The target is a rifampin ADP-ribosyltransferase domain-containing protein: MSTADKPKSYTFTAQTYGENGGYVEKTFTVEGPLYHGGGRRLREGAQLTAGRRTNPWGDEGPRSRYVHFTTRLDVAAAYARQSGGHVYVVEPTGDFTIGYSGEEYKSVHPLTVVRRLAPADWQ

The starting binder is a nanobody: QVQLQESGGGLVMTGGSLRLSCAVSGRTDDNYDIAWFRQAPGKEREFVSGMRWGRGNTYSADSVKDRFTISRDKTKNTVYLQMNSLKPEDTAVYYCAAVRVRPNLIMKDDEDFLYWGQGTQVTVSS

Computed backbone of the complex, before any changes:
């Protein structure tokens, strides 16, 4: 049904601890779809930029340098529920890296909103 | 709940040395990254040096890697930052921070750290 359901692959690099007391750079692969859950109502094609930091518990923090996204629909849905908002399929517009958890990602570049999910698809 | 307390800051001359300490309590296991960050007046907080507590792996910012060394003493639950060849540019409040981690990634972004100490002032004078 939705073309946004077709898998895409994305890559990023990140530094990891090496075995000999240093670090090495590794390339990682991420398979879509990619989701963002948040309070703002956004149109298809809109650019989503960094805002204040939010956690799944609803606490508001200082302004973040990053926009956040995830491969896990349930994680995006948790953020959307916290804000009374929406879940979007998104695309990064530049480099990104892994965030706090192993399936959450962040970028200093905007995300493009591909589409908004109907509530039945995530609630 | 992880708690962190820094100590060892002070006034030192250019070229001098200081050792900062970070007492860490409340860890549930060895899967934590402990890191030092610093913030000079009017500047953003920046990563200095960090380590994986359990394995002892370390990583330092390029600007300090030849002068600063992070280490730990597991019996005292303390992380240290040995700062040598200090420069006026090193003047800042130094913070110890911690985060529980799962991937084998270097944790160097302040937004990824959940637990923070109060900070200790380091002033390097001419």
């Amino acid at each position: 049904m939705s073309t946004a359901d077709k898998p895409k692959s994305y890559t990023f690099t990140a530094q990891t601890y090496g075995e000999n007391g240093g670090y090495v750079e590794k390339t990682f692969t991420v398979e879509g779809p990619l989701y963002h859950g948040g309070g703002r109502r956004l149109r298809e094609g809109a650019q989503l930029t960094a805002g204040r930091r939010t956690n799944p518990w609803g606490d508001e923090g200082p302004r973040s340098r990053y926009v956040h996204f995830t491969t896990r629909l349930d994680v995006a849905a948790a953020y959307a529920r916290q804000s009374g908002g929406h879940v979007y399929v998104v695309e990064p517009t530049g480099d990104f890296t892994i965030g706090y958890s192993g399936e959450e990602y962040k970028s200093v570049h905007p995300l493009t909103v591909v589409r908004r999910l109907a509530p039945a698809d995530w609630q | 709940q992880v708690q962190l307390q820094e100590s060892g800051g002070g006034l030192v001359m250019t070229g001098g040395s200081l050792r900062l300490s970070c007492a860490v309590s409340g860890r549930t296991d060895d899967n934590y990254d402990i890191a030092w960050f610093r913030q000079a007046p009017g500047k953003e907080r920046e990563f200095v040096s960090g380590m994986r507590w359990g394995r002892g792996n370390t990583y330092s910012a390029d600007s300090v890697k030849d002068r600063f060394t992070i280490s730990r003493d597991k019996t005292k639950n303390t992380v240290y930052l040995q700062m040598n060849s200090l420069k006026p540019e090193d003047t800042a409040v130094y913070y110890c921070a911690a985060v529980r981690v799962r991937p084998n990634l270097i944790m160097k972004d302040d937004e990824d750290f959940l637990y923070w100490g109060q900070g200790t002032q380091v002033t390097v004078s001419s």

The site includes target strands bearing Gln15, Tyr17 and Tyr23, a loop around Tyr100, and a positively charged patch formed by Arg53, Arg65 and Lys106. The nanobody meets it with its second and third binding loops, CDR2 and CDR3. Numbering runs sequentially along each chain rather than by an antibody scheme. All structures and effects on binding here are computed, so they are plausible guesses rather than measurements.

Does changing Ile106 to Trp in CDR3 strengthen the binder's hold on the target?

Prediction: No, binding is expected to get much weaker. Ile106 makes a backbone hydrogen bond with target Gln15 and nestles against Gln15, Thr16, Tyr17 and Tyr23. With Trp, the binder can no longer be placed reliably, which suggests that the bulky ring does not fit there.

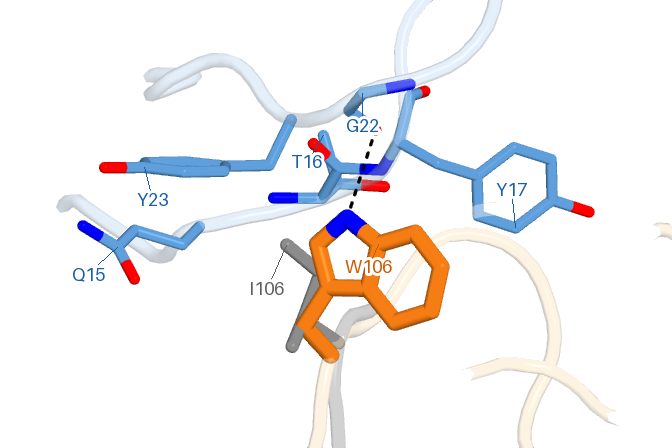
Binder Ile106 (gray) to Trp (orange), with target Gln15, Thr16, Tyr17 and Tyr23 in blue. Dashes in these pictures mark polar contacts in a single prediction; the discussion ignores those that don't recur across predictions.

Does changing Glu111 to Lys in CDR3 make this a better binder?

Prediction: No, a far worse one. Glu111 forms salt bridges with target Arg53 and Arg65, hydrogen-bonds to Ser64 and the Arg65 backbone, and lies against Tyr66. Lys brings positive charge into a positive patch, and repulsion probably explains why no trustworthy binding arrangement emerges.

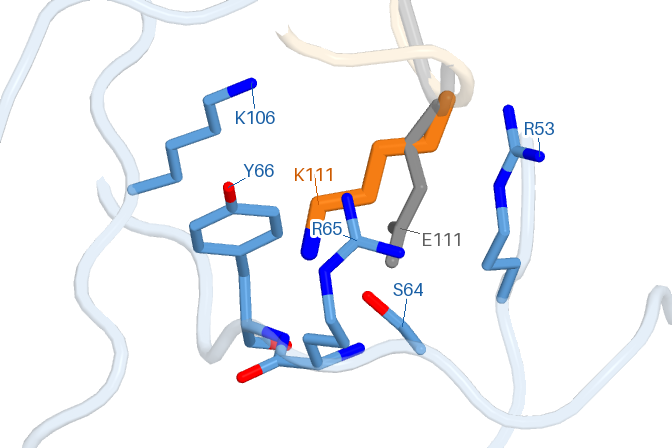
Glu111 to Lys, laid onto the earlier design's pose, with target Arg53, Ser64, Arg65 and Tyr66.

Is changing Arg52 to Phe and Tyr59 to Leu in CDR2 harmful or helpful?

Prediction: Very harmful, apparently. Arg52 rests against target Tyr17, while Tyr59 touches Tyr23 and hydrogen-bonds to Gln15. Afterward, the binder's position is uncertain. Neither new side chain can hydrogen-bond, which may matter, but the blame cannot be assigned to one change.

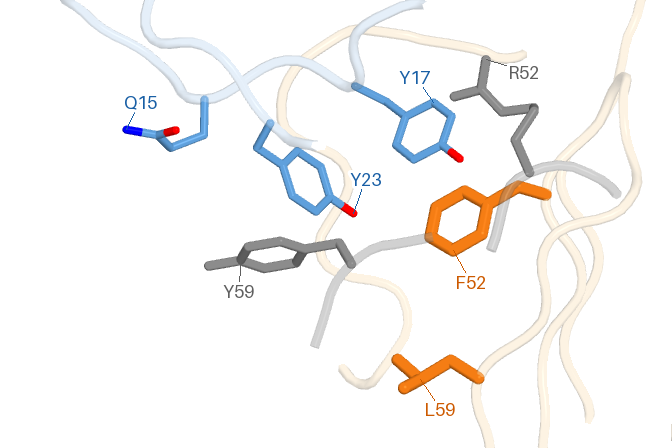
Arg52 to Phe and Tyr59 to Leu, with target Gln15, Tyr17 and Tyr23.

Does changing Arg102 to Val in CDR3 tighten the binder's grip?

Prediction: Yes, modelled binding strengthens. Arg102 has no lasting contact with the target, whereas Val makes a backbone hydrogen bond with target Tyr100 and leans on Ser101. Branched Val favors an extended backbone, which may help the chains pair. This candidate becomes the running best.

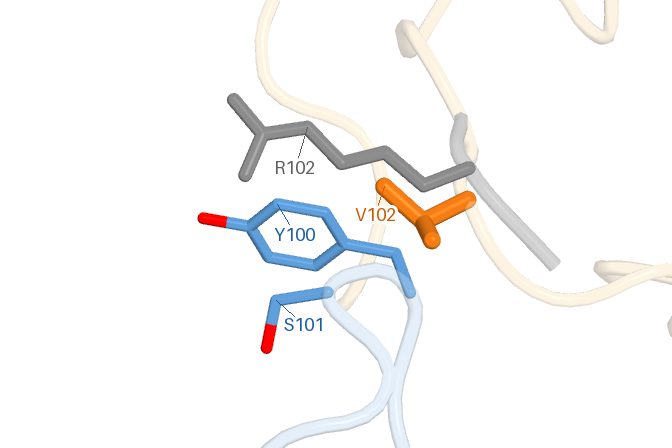
Arg102 to Val, with target Tyr100 and Ser101.

Does changing Asp109 to Gln and Asp110 to Asn in CDR3 improve the binder?

Prediction: No, it becomes far worse. The aspartates form salt bridges with target Arg65, and Asp109 also pairs with Lys106 and hydrogen-bonds to Tyr66. With the neutral amides, the complex has no dependable geometry. Negative charge seems important at one or both positions.

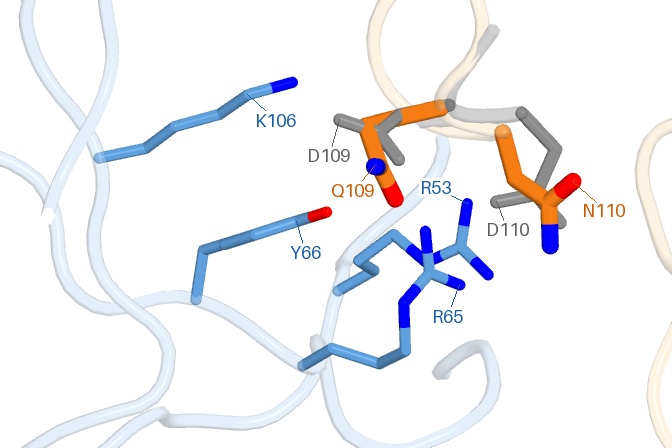
Asp109 to Gln and Asp110 to Asn, laid onto the earlier design's pose, with target Arg53, Arg65, Tyr66 and Lys106.

Is changing the binder's Ile106 to Val harmful or helpful?

Prediction: Helpful, apparently. Val, one carbon smaller, keeps the backbone bond to target Gln15 and still touches Gln15 and Tyr17, though here it loses Thr16 and Tyr23. Those contacts do not explain the gain, but together with the Trp result it suggests a tight space. Val106 joins Val102 in the running best.

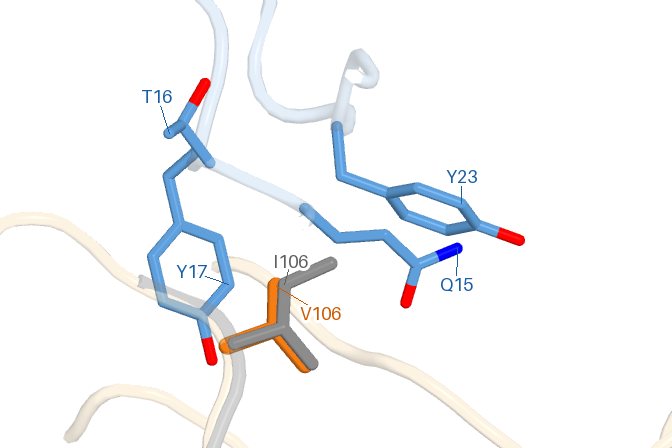
Ile106 to Val, with target Gln15, Thr16, Tyr17 and Tyr23.

Does changing Val102 to Pro strengthen the binder's hold?

Prediction: No, predicted binding gets weaker. Pro still touches target Ser101, but the backbone bond to Tyr100 disappears, plausibly because Pro lacks an amide hydrogen and constrains the chain. Neighboring binder Pro103 also loses target Tyr100 and Gly102. New contacts elsewhere, including a backbone bond from binder Asn104 to target Tyr17, seem not to compensate.

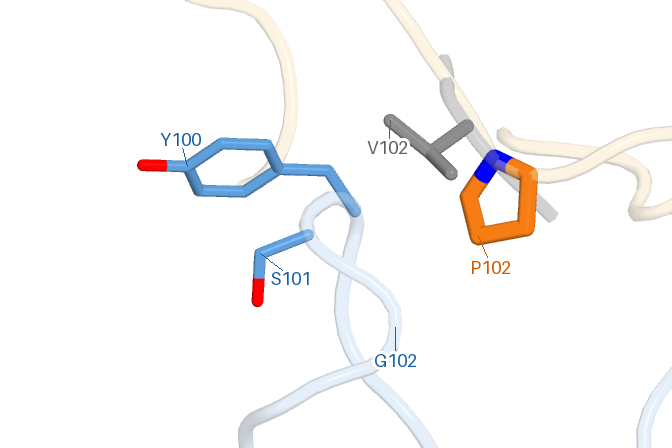
Val102 to Pro, with target Tyr100, Ser101 and Gly102.

Does changing Tyr59 to Trp in CDR2 make a better binder?

Prediction: No, a much worse one. In the running best, Tyr59 lies against target Tyr23, and Trp reaches Tyr17 as well. However, binder Val102 loses its backbone bond to target Tyr100, and Pro103 lets go of that same loop. The larger ring may gain local contact by shifting the binder at CDR3's expense.

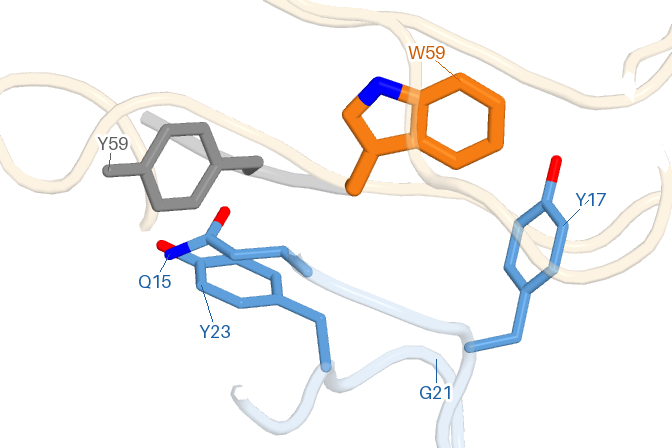
Tyr59 to Trp, with target Gln15, Tyr17, Gly21 and Tyr23.

Is changing Asp33 to Phe in the binder's first loop, CDR1, harmful or helpful?

Prediction: Very harmful, it seems. Either residue only grazes target Tyr17, so local contacts explain little. The effect may be indirect, since binder Pro103 loses target Tyr100 and binder Leu105 loses target Phe28.

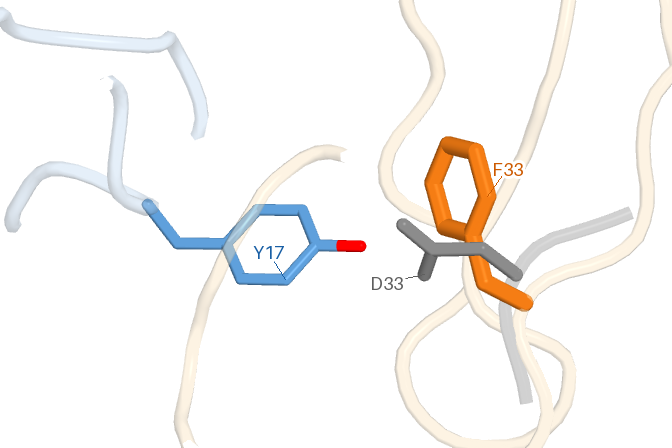
Asp33 to Phe, with target Tyr17.

Does changing Pro103 to Glu and Leu105 to Pro in CDR3 strengthen binding?

Prediction: No, computed binding is far weaker. Pro103 sits against target Tyr100 and Gly102, whereas Glu finds no stable partner. At 105, Pro keeps target Ile98 but trades Phe28 for Ala14. Binder Val102 also loses its backbone bond and its contact with target Ser101, although Asp110 gains a salt bridge to target Arg53. Together, the changes probably reshape the loop.

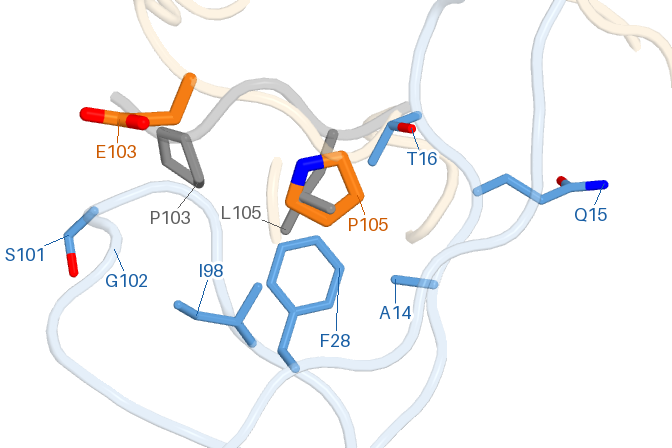
Pro103 to Glu and Leu105 to Pro, with target Ala14, Phe28, Ile98, Ser101 and Gly102.

Does changing Asp112 to Ser in CDR3 make this a better binder?

Prediction: No, a far worse one. Asp112 forms a salt bridge with target Lys106, which uncharged Ser cannot replace. The binder no longer settles convincingly on the target, suggesting that this charge pair is an anchor.

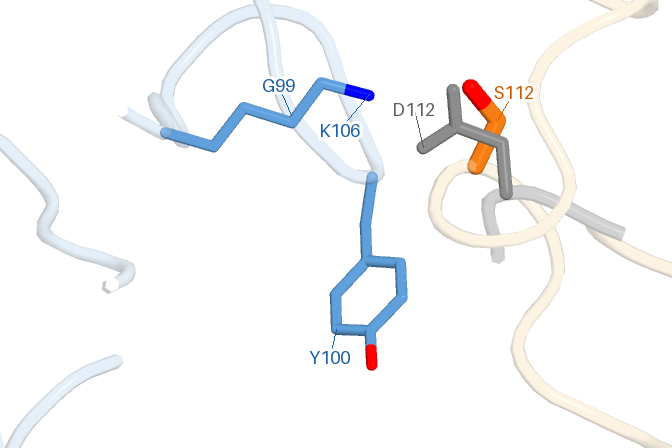
Asp112 to Ser, with target Gly99, Tyr100 and Lys106.

Is changing Thr28 to Ile in CDR1 and Met107 to Phe in CDR3 harmful or helpful?

Prediction: Helpful, apparently. Binder position 28 makes no persistent target contact before or after. Met107 touches target Tyr100, and the flat Phe ring covers Gly99 as well. Elsewhere, binder Arg52 gains a hydrogen bond to target Tyr17, Ser60 a backbone bond to Gly21, and Lys108 a contact with Tyr23. Binder Leu105 loses target Ile98, and Asp109 its salt bridge to Lys106. Phe107 is better placed to contribute, but neither change is tested alone. Both enter the running best.

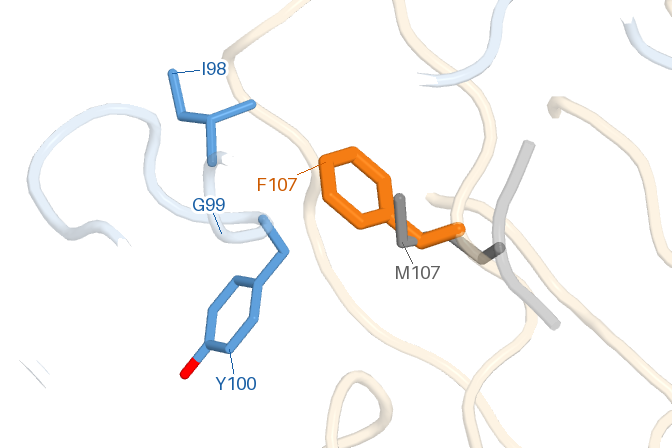
Met107 to Phe, with target Ile98, Gly99 and Tyr100.

Does changing Pro103 to Leu strengthen the binder's hold?

Prediction: No, modelled binding stays roughly where it was. Leu gives up Pro's contacts with target Tyr100 and Gly102. Hydrogen bonds rearrange elsewhere and may offset this: binder Asp33 gains one to target Tyr17 and Thr58 to Gly22, while Ser60 loses its bond to Gly21. The running best keeps Pro.

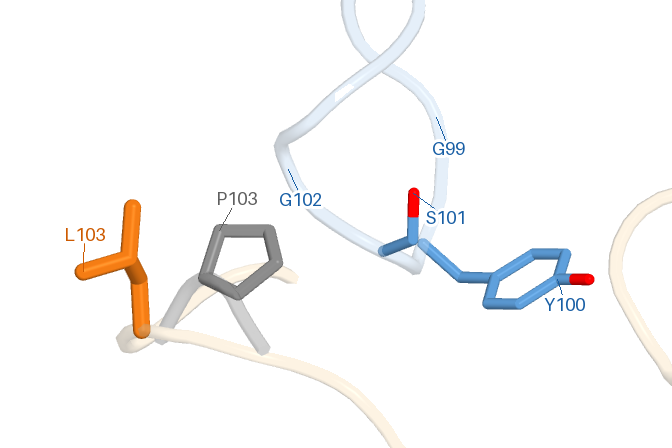
Pro103 to Leu, with target Gly99, Tyr100, Ser101 and Gly102.

Does changing Asp33 to Leu in CDR1 improve the binder?

Prediction: No, it becomes worse. Leu, like Asp, only brushes target Tyr17. Binder Arg52 loses its hydrogen bond to that tyrosine, and Pro103 parts from target Tyr100 and Gly102. As with Phe, a hydrophobic residue here may disturb the neighboring binder loops.

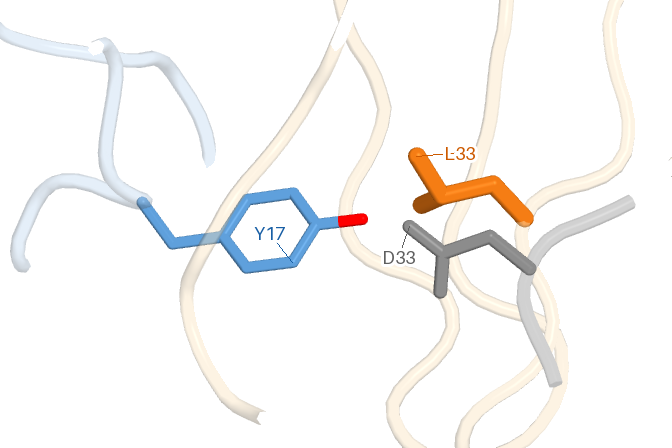
Asp33 to Leu, with target Tyr17.

Is changing Lys108 to Ile in CDR3 harmful or helpful?

Prediction: Helpful, it appears. Lys108 lies against target Tyr23 in the running best. Ile keeps that contact and adds Gln15, while Phe47 in the binder's framework now meets Tyr23 too. A compact hydrophobic side chain probably suits this aromatic surface better than a flexible, charged one. The change is kept.

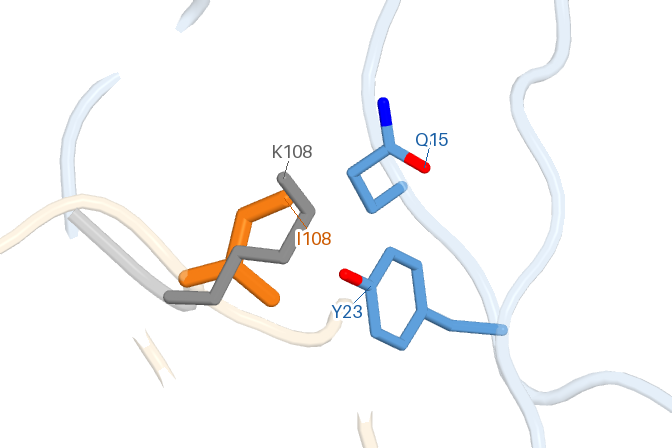
Lys108 to Ile, with target Gln15 and Tyr23.

That candidate is the best overall, carrying Thr28 to Ile, Arg102 to Val, Ile106 to Val, Met107 to Phe and Lys108 to Ile. It is predicted to bind far better than the starting design, with a confidently modelled interface.

Its sequence is: QVQLQESGGGLVMTGGSLRLSCAVSGRIDDNYDIAWFRQAPGKEREFVSGMRWGRGNTYSADSVKDRFTISRDKTKNTVYLQMNSLKPEDTAVYYCAAVRVVPNLVFIDDEDFLYWGQGTQVTVSS

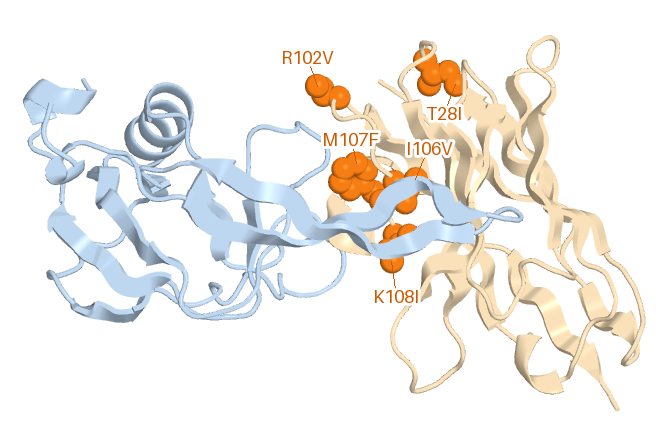
The whole final complex, with the target pale blue, the binder pale orange and side chains that differ from the start as orange spheres.

The predictions favor a binder whose CDR3 combines negative charge with closely fitting hydrophobic residues. Binder Asp109, Asp110 and Glu111 pair with target Arg65, and Asp112 with target Lys106. Val is the best residue tried at binder positions 102 and 106, where the backbone bonds to target Tyr100 and Gln15, respectively. Hydrophobic Ile108 suits target Gln15 and Tyr23, and aromatic Phe107, favored together with Ile28, covers target Gly99 and Tyr100. Binder Leu105 rests on target Ala14 and Phe28, and Tyr59 on Tyr17 and Tyr23, while position 103 accepts Pro or Leu.

The predictions disfavor neutralizing or reversing the binder's acidic stretch, Trp at 59 or 106, Pro at 102, and bulky hydrophobic replacements for Asp33. Phe52 with Leu59, and Glu103 with Pro105, are disfavored as pairs. Added contact looks most useful when it preserves the backbone pairing and the charge match.